The target was a DUF7768 domain-containing protein, possibly just one domain of it: MKKVYICSPYRPTGQNPEAERKRNVEKAQTACRLAIDAGYLPLAPHLYFTQMLNDDELFERFLGMAYGSLWLDEADEMWVIGTELSDGMKQELEYARKKNIPVTMKKV

The starting design was a 77-residue minibinder: EETKVQRAAKMVKKALKKRLSPRLFENLSPLVDKFFGPYEDDDDDEITVVIVEDDDGEPVLRVKHGDSVIFLVLVSR

In silico complex, binder last:
């Protein structure tokens, strides 16, 4: 079973951060469902680690990203969700490029 | 010759070593290198590393890439 890393935004950037975060989570969940329906194992660390770690605290954000990178190491592919890339998404995309992990842009 | 990215990773690991148990530091130290790895092939001049004071006056190691803060860690003595 191929594993696909879901690269999508989490942190809000606009004036309505709670609504934006909710939409970001819903898009990531939709992408995970699309992966399941396509026969992939979705890896979405930003859906998982943000439940236990405070992403607004910089050391805890580092921890979440560091553990997420270990999940990215296990991925066979990456799906980038949307067309606007956050700083975190840019880091993950660059990491995938250096590891020669195939990257697909997806709309959900 | 050590790049600014390599120096930044070393400074971050030094700060973490003072704050973390030896076991936790051993596990996280390689992940610092992974965190900074994507910046190695970028414009090295966009990495800045400074020690600044937070709102409480505590020294903080701040790493920026361009105008974006990408890492902050409290510096212990």
């Amino acid at each position: 079973m191929k594993k696909v890393y879901i690269c999508s935004p989490y942190r809000p950037t606009g004036q309505n951060p709670e609504a934006e975060r909710k939409r970001n989570v819903e898009k990531a969940q939709t992408a995970c469902r699309l992966a399941i329906d396509a026969g992939y194992l979705p890896l979405a660390p930003h859906l998982y680690f943000t439940q236990m770690l405070n992403d607004d605290e910089l050391f805890e954000r580092f921890l979440g990203m560091a553990y997420g990178s270990l999940w990215l190491d296990e991925a066979d592919e990456m799906w980038v969700i949307g067309t606007e890339l956050s700083d975190g998404m840019k880091q993950e995309l660059e990491y995938a490029r250096k590891k020669n992990i195939p990257v697909t842009m997806k709309k959900v | 010759e050590e790049t600014k990215v390599q120096r930044a990773a070393k400074m971050v690991k030094k700060a973490l070593k003072k704050r973390l148990s030896p076991r936790l530091f051993e596990n996280l130290s390689p992940l610092v290198d992974k965190f900074f790895g994507p910046y190695e092939d970028d414009d090295d001049d966009e990495i800045t590393v400074v020690i600044v004071e937070d709102d409480d006056g505590e020294p903080v190691l701040r790493v920026k890439h361009g105008d974006s803060v990408i890492f902050l860690v409290l510096v212990s003595r």

The site lay on the target's helices. A hydrophobic stretch, including L58, F59, F62, L63, A66 and L70, adjoined a more polar region with D73, Q91, E94, Y95 and K98. The binder covered it mostly with its second helix, helped by its first helix and third strand. Nothing was tested at the bench, and all structures and binding effects here came from a model. Each round was compared with the parent, meaning the best design up to that point.

Round 1 changed L to I at position 31, F to M at position 35 and V to I at position 73, and was predicted to strengthen binding. Binder I31 kept the leucine's contacts with target A66 and L70. M35 lay against target M65 and A66 instead of F62, while I73 reached F62 from the third strand, where valine had made no lasting contact. Broader hydrophobic coverage probably helped, though no single substitution could be credited. This became the parent.

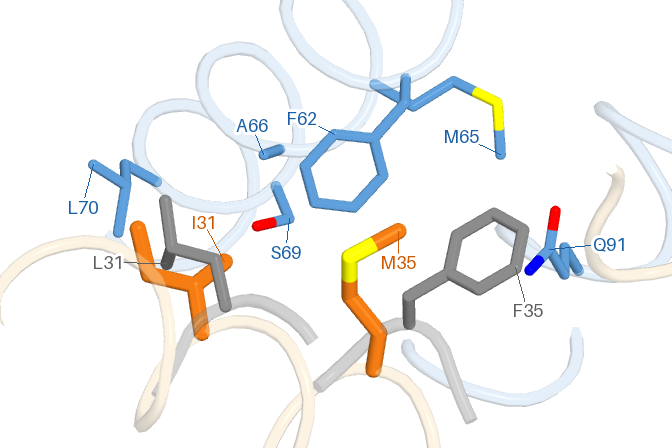
L to I at position 31 and F to M at position 35 near target F62, M65, A66 and L70, with old side chains gray, new ones orange and target residues blue. Each close-up shows one of several predicted models, with close polar atoms joined by dashes; the discussion ignores those that don't recur across predictions.

Round 2 substituted P to V at position 38, for a predicted gain. The proline, in the second helix, had rested against target E94 and Y95. Valine contacted target Y95 and K98, with a backbone hydrogen bond to K98, and binder V12 and M35 picked up target F62. Removing the rigid proline may have let the helix settle better, outweighing a lost backbone hydrogen bond between binder I70 and target Q91. The valine was carried forward.

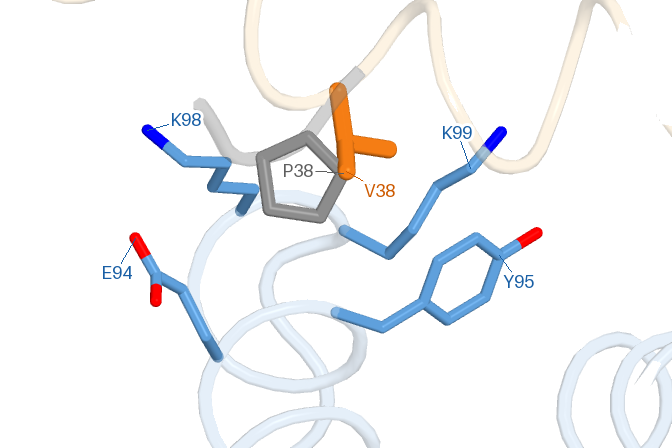
P to V at position 38, with target E94, Y95, K98 and K99.

In round 3, K to R at position 34 and M to N at position 35 were predicted to weaken binding. Arginine kept the lysine's salt bridge to target D73 and its hydrogen bonds to S69 and Y95. Asparagine, however, gave up the methionine's contacts with target F62, M65 and A66, and binder V12 and L16 lost contacts too. A short polar side chain on a greasy patch seemed the likelier culprit. The parent stayed.

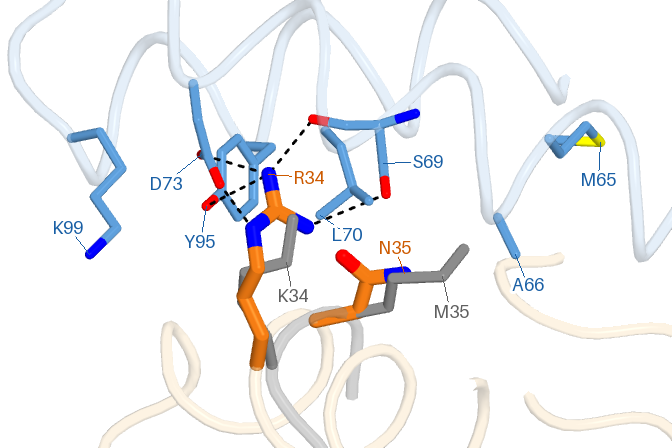
K to R at position 34 and M to N at position 35, with target M65, A66, S69, D73 and Y95.

Round 4 combined L to M at position 28 with L to P at position 74, and the result was expected to be a stronger binder. In the second helix, M28 traded target Y67 for L63 and A66. In the third strand, P74 sat against target L58 and F59, where leucine had only grazed E57 and L58. Binder F36 also reached target F62. Both substitutions plausibly improved the hydrophobic fit, and both entered the parent.

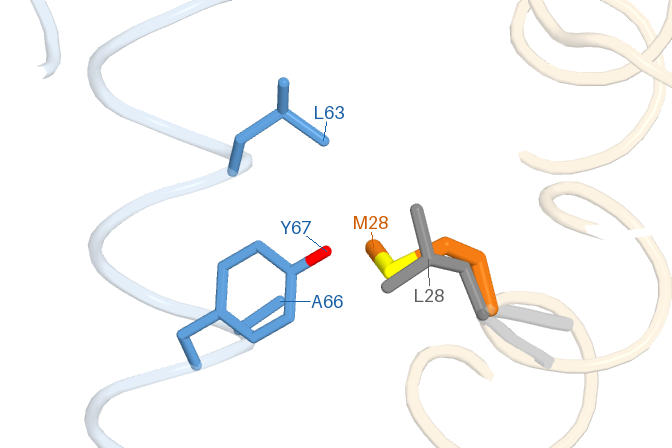
L to M at position 28, with target L63, A66 and Y67.

Round 5, L to W at position 24 plus M to F at position 35, gave a large predicted loss and was dropped. The model could no longer place the binder reliably. Binder L24 had only brushed target Y67, whereas M35 had covered F62, M65 and A66. The added bulk may not have fitted, but the starting design had accommodated F35, so phenylalanine could not simply be blamed.

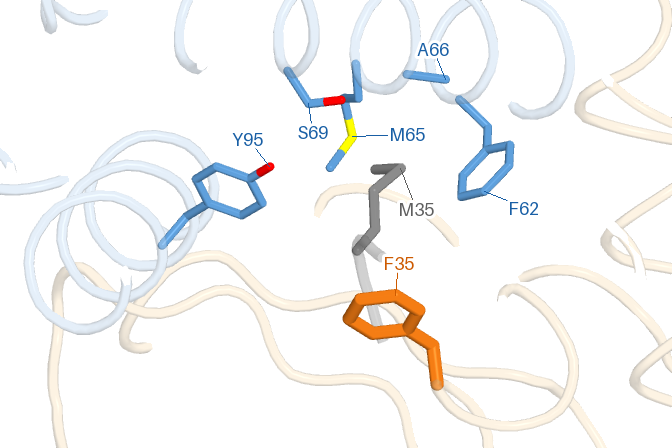
M to F at position 35, overlaid on the parent's pose, with target F62, M65 and A66.

Round 6 tried R to Q at position 19, which was predicted to bind worse and was not kept. Both side chains lay against target F59 from the first helix, so the contacts offered little explanation. Arginine can form a cation-pi interaction with an aromatic ring, and glutamine may have been a poorer partner for lacking the charge.

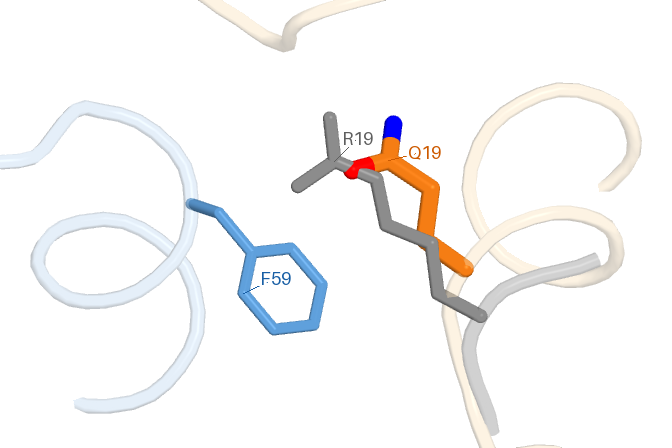
R to Q at position 19, with target F59.

Round 7 changed L to F at position 24 and left predicted binding about the same. The ring reached target L63, where leucine had merely skimmed Y67, but binder M28 lost target A66 and binder F36 lost target F62. These shifts may have cancelled out, and the parent was retained.

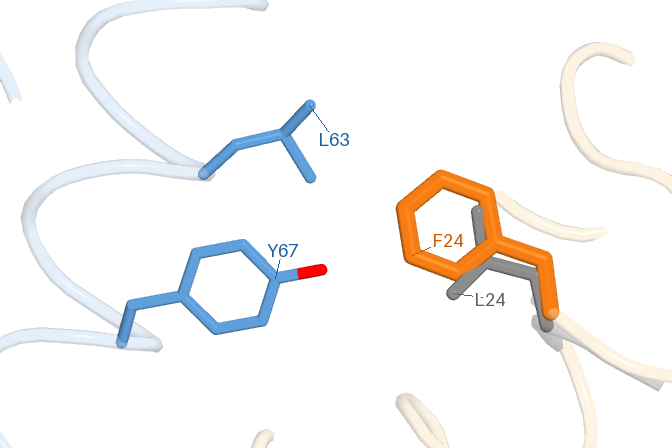
L to F at position 24, with target L63 and Y67.

In round 8, V to F at position 38 and L to F at position 72 were predicted to weaken binding greatly. Binder F38 still met target Y95 and K98, and F72 still met target L58. Nearby, binder F36 lost target F62 and binder Y39 lost target E94. The larger rings found no new partners and may have displaced their neighbours, so neither was carried forward.

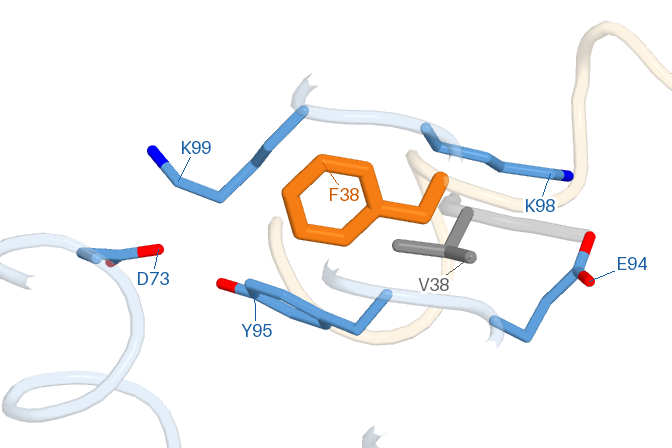
V to F at position 38, with target E94, Y95, K98 and K99.

Round 9 paired D to E at position 42 with I to R at position 73. The variant was expected to be a far weaker binder, had no dependable docked structure, and was discarded. Binder D42, in a loop, had formed a salt bridge with target K98, which glutamate could in principle preserve. Putting a charge where I73 had met target F62 looked the more disruptive change, though it was not tested alone.

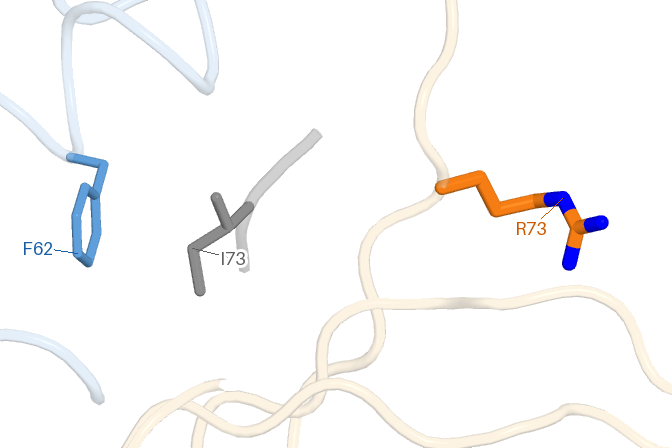
I to R at position 73, overlaid on the parent's pose, with target F62.

Round 10 substituted Y to W at position 39, with essentially no predicted change. Tryptophan lost the tyrosine's hydrogen bond to target E94 but lay against both Q91 and E94. Meanwhile binder I70 lost target Q91 and binder F71 lost target M65. It looked like an even trade, and the parent kept tyrosine.

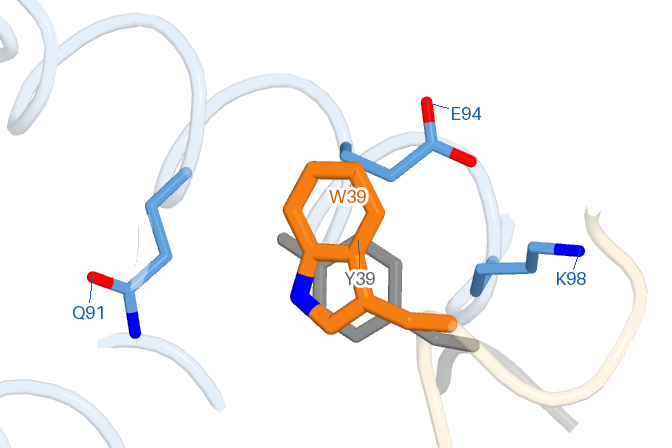
Y to W at position 39, with target Q91, E94 and K98.

Round 11 brought I to V at position 31 and I to Q at position 70, for a steep predicted loss. No trustworthy complex emerged. Binder I31 had contacted target A66 and L70, and binder I70 had contacted target Q91. Shortening one and making the other polar may have removed too much nonpolar surface. Both isoleucines stayed.

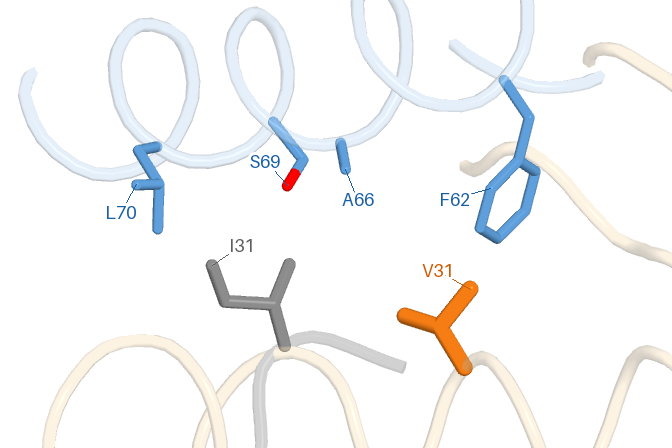
I to V at position 31, overlaid on the parent's pose, with target F62, A66, S69 and L70.

In round 12, R to K at position 19 with K to F at position 34 was predicted to bind much worse and was rejected. Binder K19 still touched target F59. F34 lay against target S69, D73 and Y95 but could not replace the lysine's salt bridge to D73. Covering an acid without a compensating charge was a plausible cost, although position 19 may also have contributed.

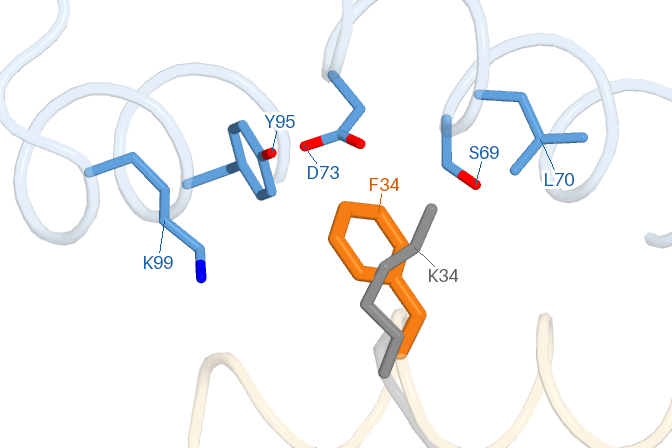
K to F at position 34, with target S69, D73 and Y95.

Round 13 changed Y to H at position 39 and V to D at position 69, and was predicted to weaken binding severely. The binder's placement became uncertain, so no new contacts could be read. Binder Y39 had hydrogen-bonded to target E94, while binder V69 had only just reached target D87. An aspartate there might have repelled that acid or unsettled the strand. The parent stood.

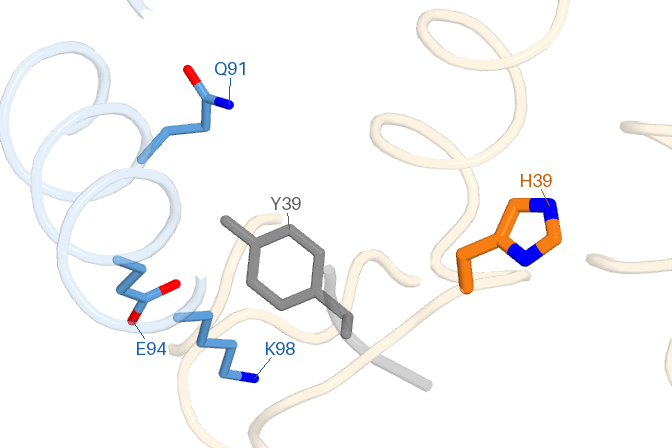
Y to H at position 39, overlaid on the parent's pose, with target Q91, E94 and K98.

Round 14 made one substitution, H to E at position 65, and gave a large predicted loss. The model found no convincing arrangement for the pair. The histidine, on the second strand, had hydrogen-bonded to target E94, so glutamate probably replaced a favorable partner with a repelling charge. It was not kept.

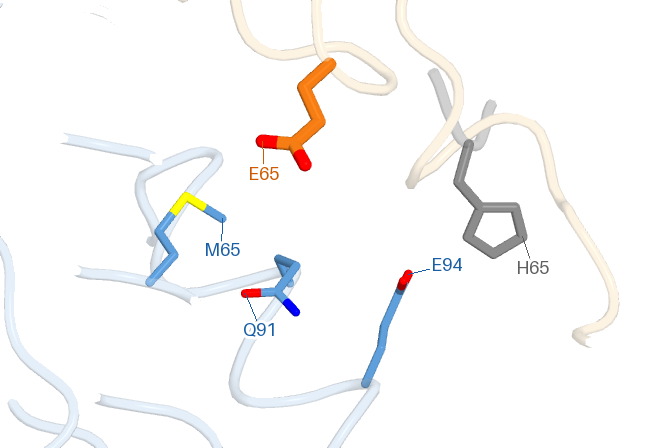
H to E at position 65, overlaid on the parent's pose, with target M65, Q91 and E94.

Round 15 combined L to M at position 16, V to F at position 38 and H to I at position 65, and was expected to be a much weaker binder. M16 kept target F59, and F38 added target K99 but lost its backbone hydrogen bond to K98. Binder I65 no longer engaged the target, leaving E94 without the histidine's hydrogen bond. Either lost bond could have mattered, and all three substitutions were dropped.

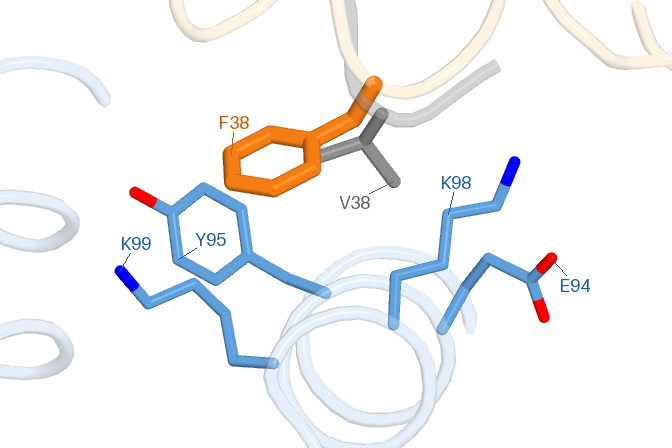
V to F at position 38, with target E94, Y95, K98 and K99.

In round 16, H to K at position 65 and S to V at position 68 were predicted to bind better. Binder K65 turned the hydrogen bond with target E94 into a salt bridge, despite sitting near the positive target K98. On the third strand, V68 exchanged serine's hydrogen bond to target K90 for close contact with D87 and K90. A preference for a donor or positive charge at 65 fitted the glutamate and isoleucine results, though valine may have shared the credit. This became the parent.

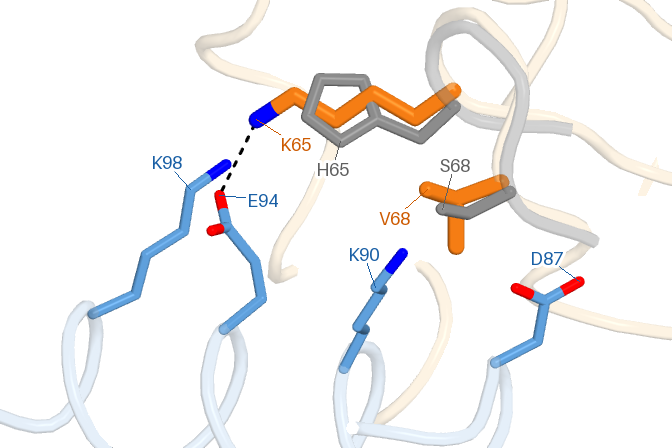
H to K at position 65 and S to V at position 68, with target D87, K90, E94 and K98.

Round 17, V to I at position 12 plus R to Q at position 19, gave a heavy predicted loss with no reliable binding geometry, and was set aside. These first-helix residues had contacted target F62 and F59, respectively. Glutamine had already been unfavorable alone, and the larger isoleucine may have added crowding.

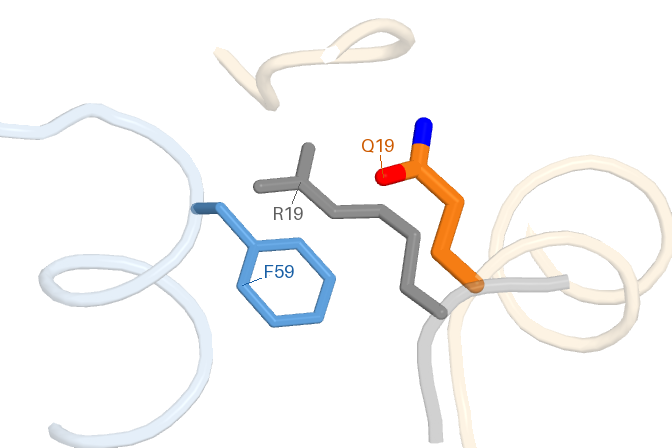
R to Q at position 19, overlaid on the parent's pose, with target F59.

Round 18 changed E to G at position 1, R to Q at position 19 and I to L at position 70, and was predicted to bind far worse. Position 1 stayed clear of the target, and Q19 still met target F59. Binder L70 only grazed target M65, Q91 and E94, where isoleucine had sat firmly against Q91. Binder K34 also lost its hydrogen bonds to target S69 and Y95. A looser fit may have compounded the glutamine's cost, and the parent stayed.

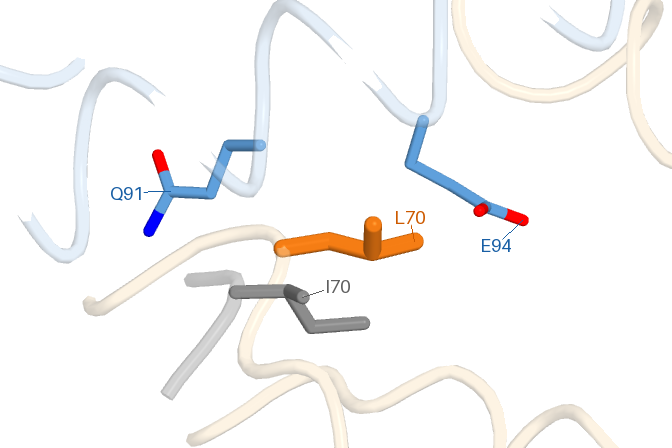
I to L at position 70, with target Q91 and E94.

The best design was the one from round 16, which also carried the substitutions from rounds 1, 2 and 4. It was predicted to bind far better than the start, with a confidently modelled interface: EETKVQRAAKMVKKALKKRLSPRLFENMSPIVDKMFGVYEDDDDDEITVVIVEDDDGEPVLRVKKGDVVIFLIPVSR

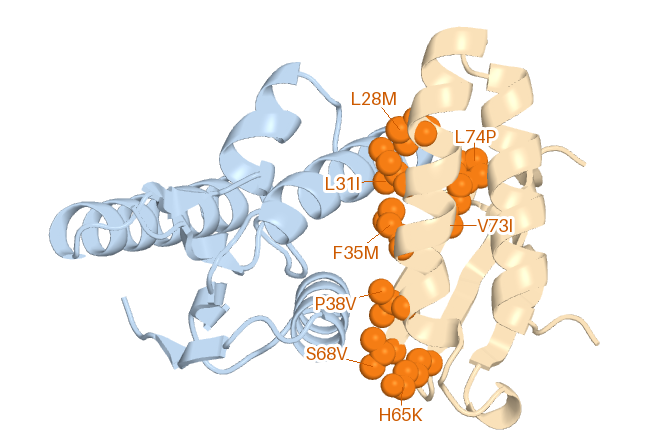
The final complex, with the target pale blue, the binder pale orange and side chains that differ from the start as orange spheres.

Overall, the predictions favored broad nonpolar coverage of the target's hydrophobic stretch. Binder V12, V32, M35, F36 and I73 surrounded target F62. Binder L16, L20, V60, L72 and P74 covered target F59 and L58, with arginine preferred at binder position 19. Binder M28 and I31 spanned target L63, A66 and L70.

On the polar side, they favored positive side chains at binder positions 34 and 65, facing target D73 and E94. They also favored valine at 38 against target Y95 and K98, tyrosine or tryptophan at 39, and the beta-branched V68 and I70 against target D87, K90 and Q91.

The clearest things to avoid were an acid at binder position 65 and glutamine at 19. Polar residues at 35, 69, 70 or 73, and aromatic rings at 34, 38 or 72, also accompanied predicted losses, but only alongside other substitutions, so those warnings were less certain.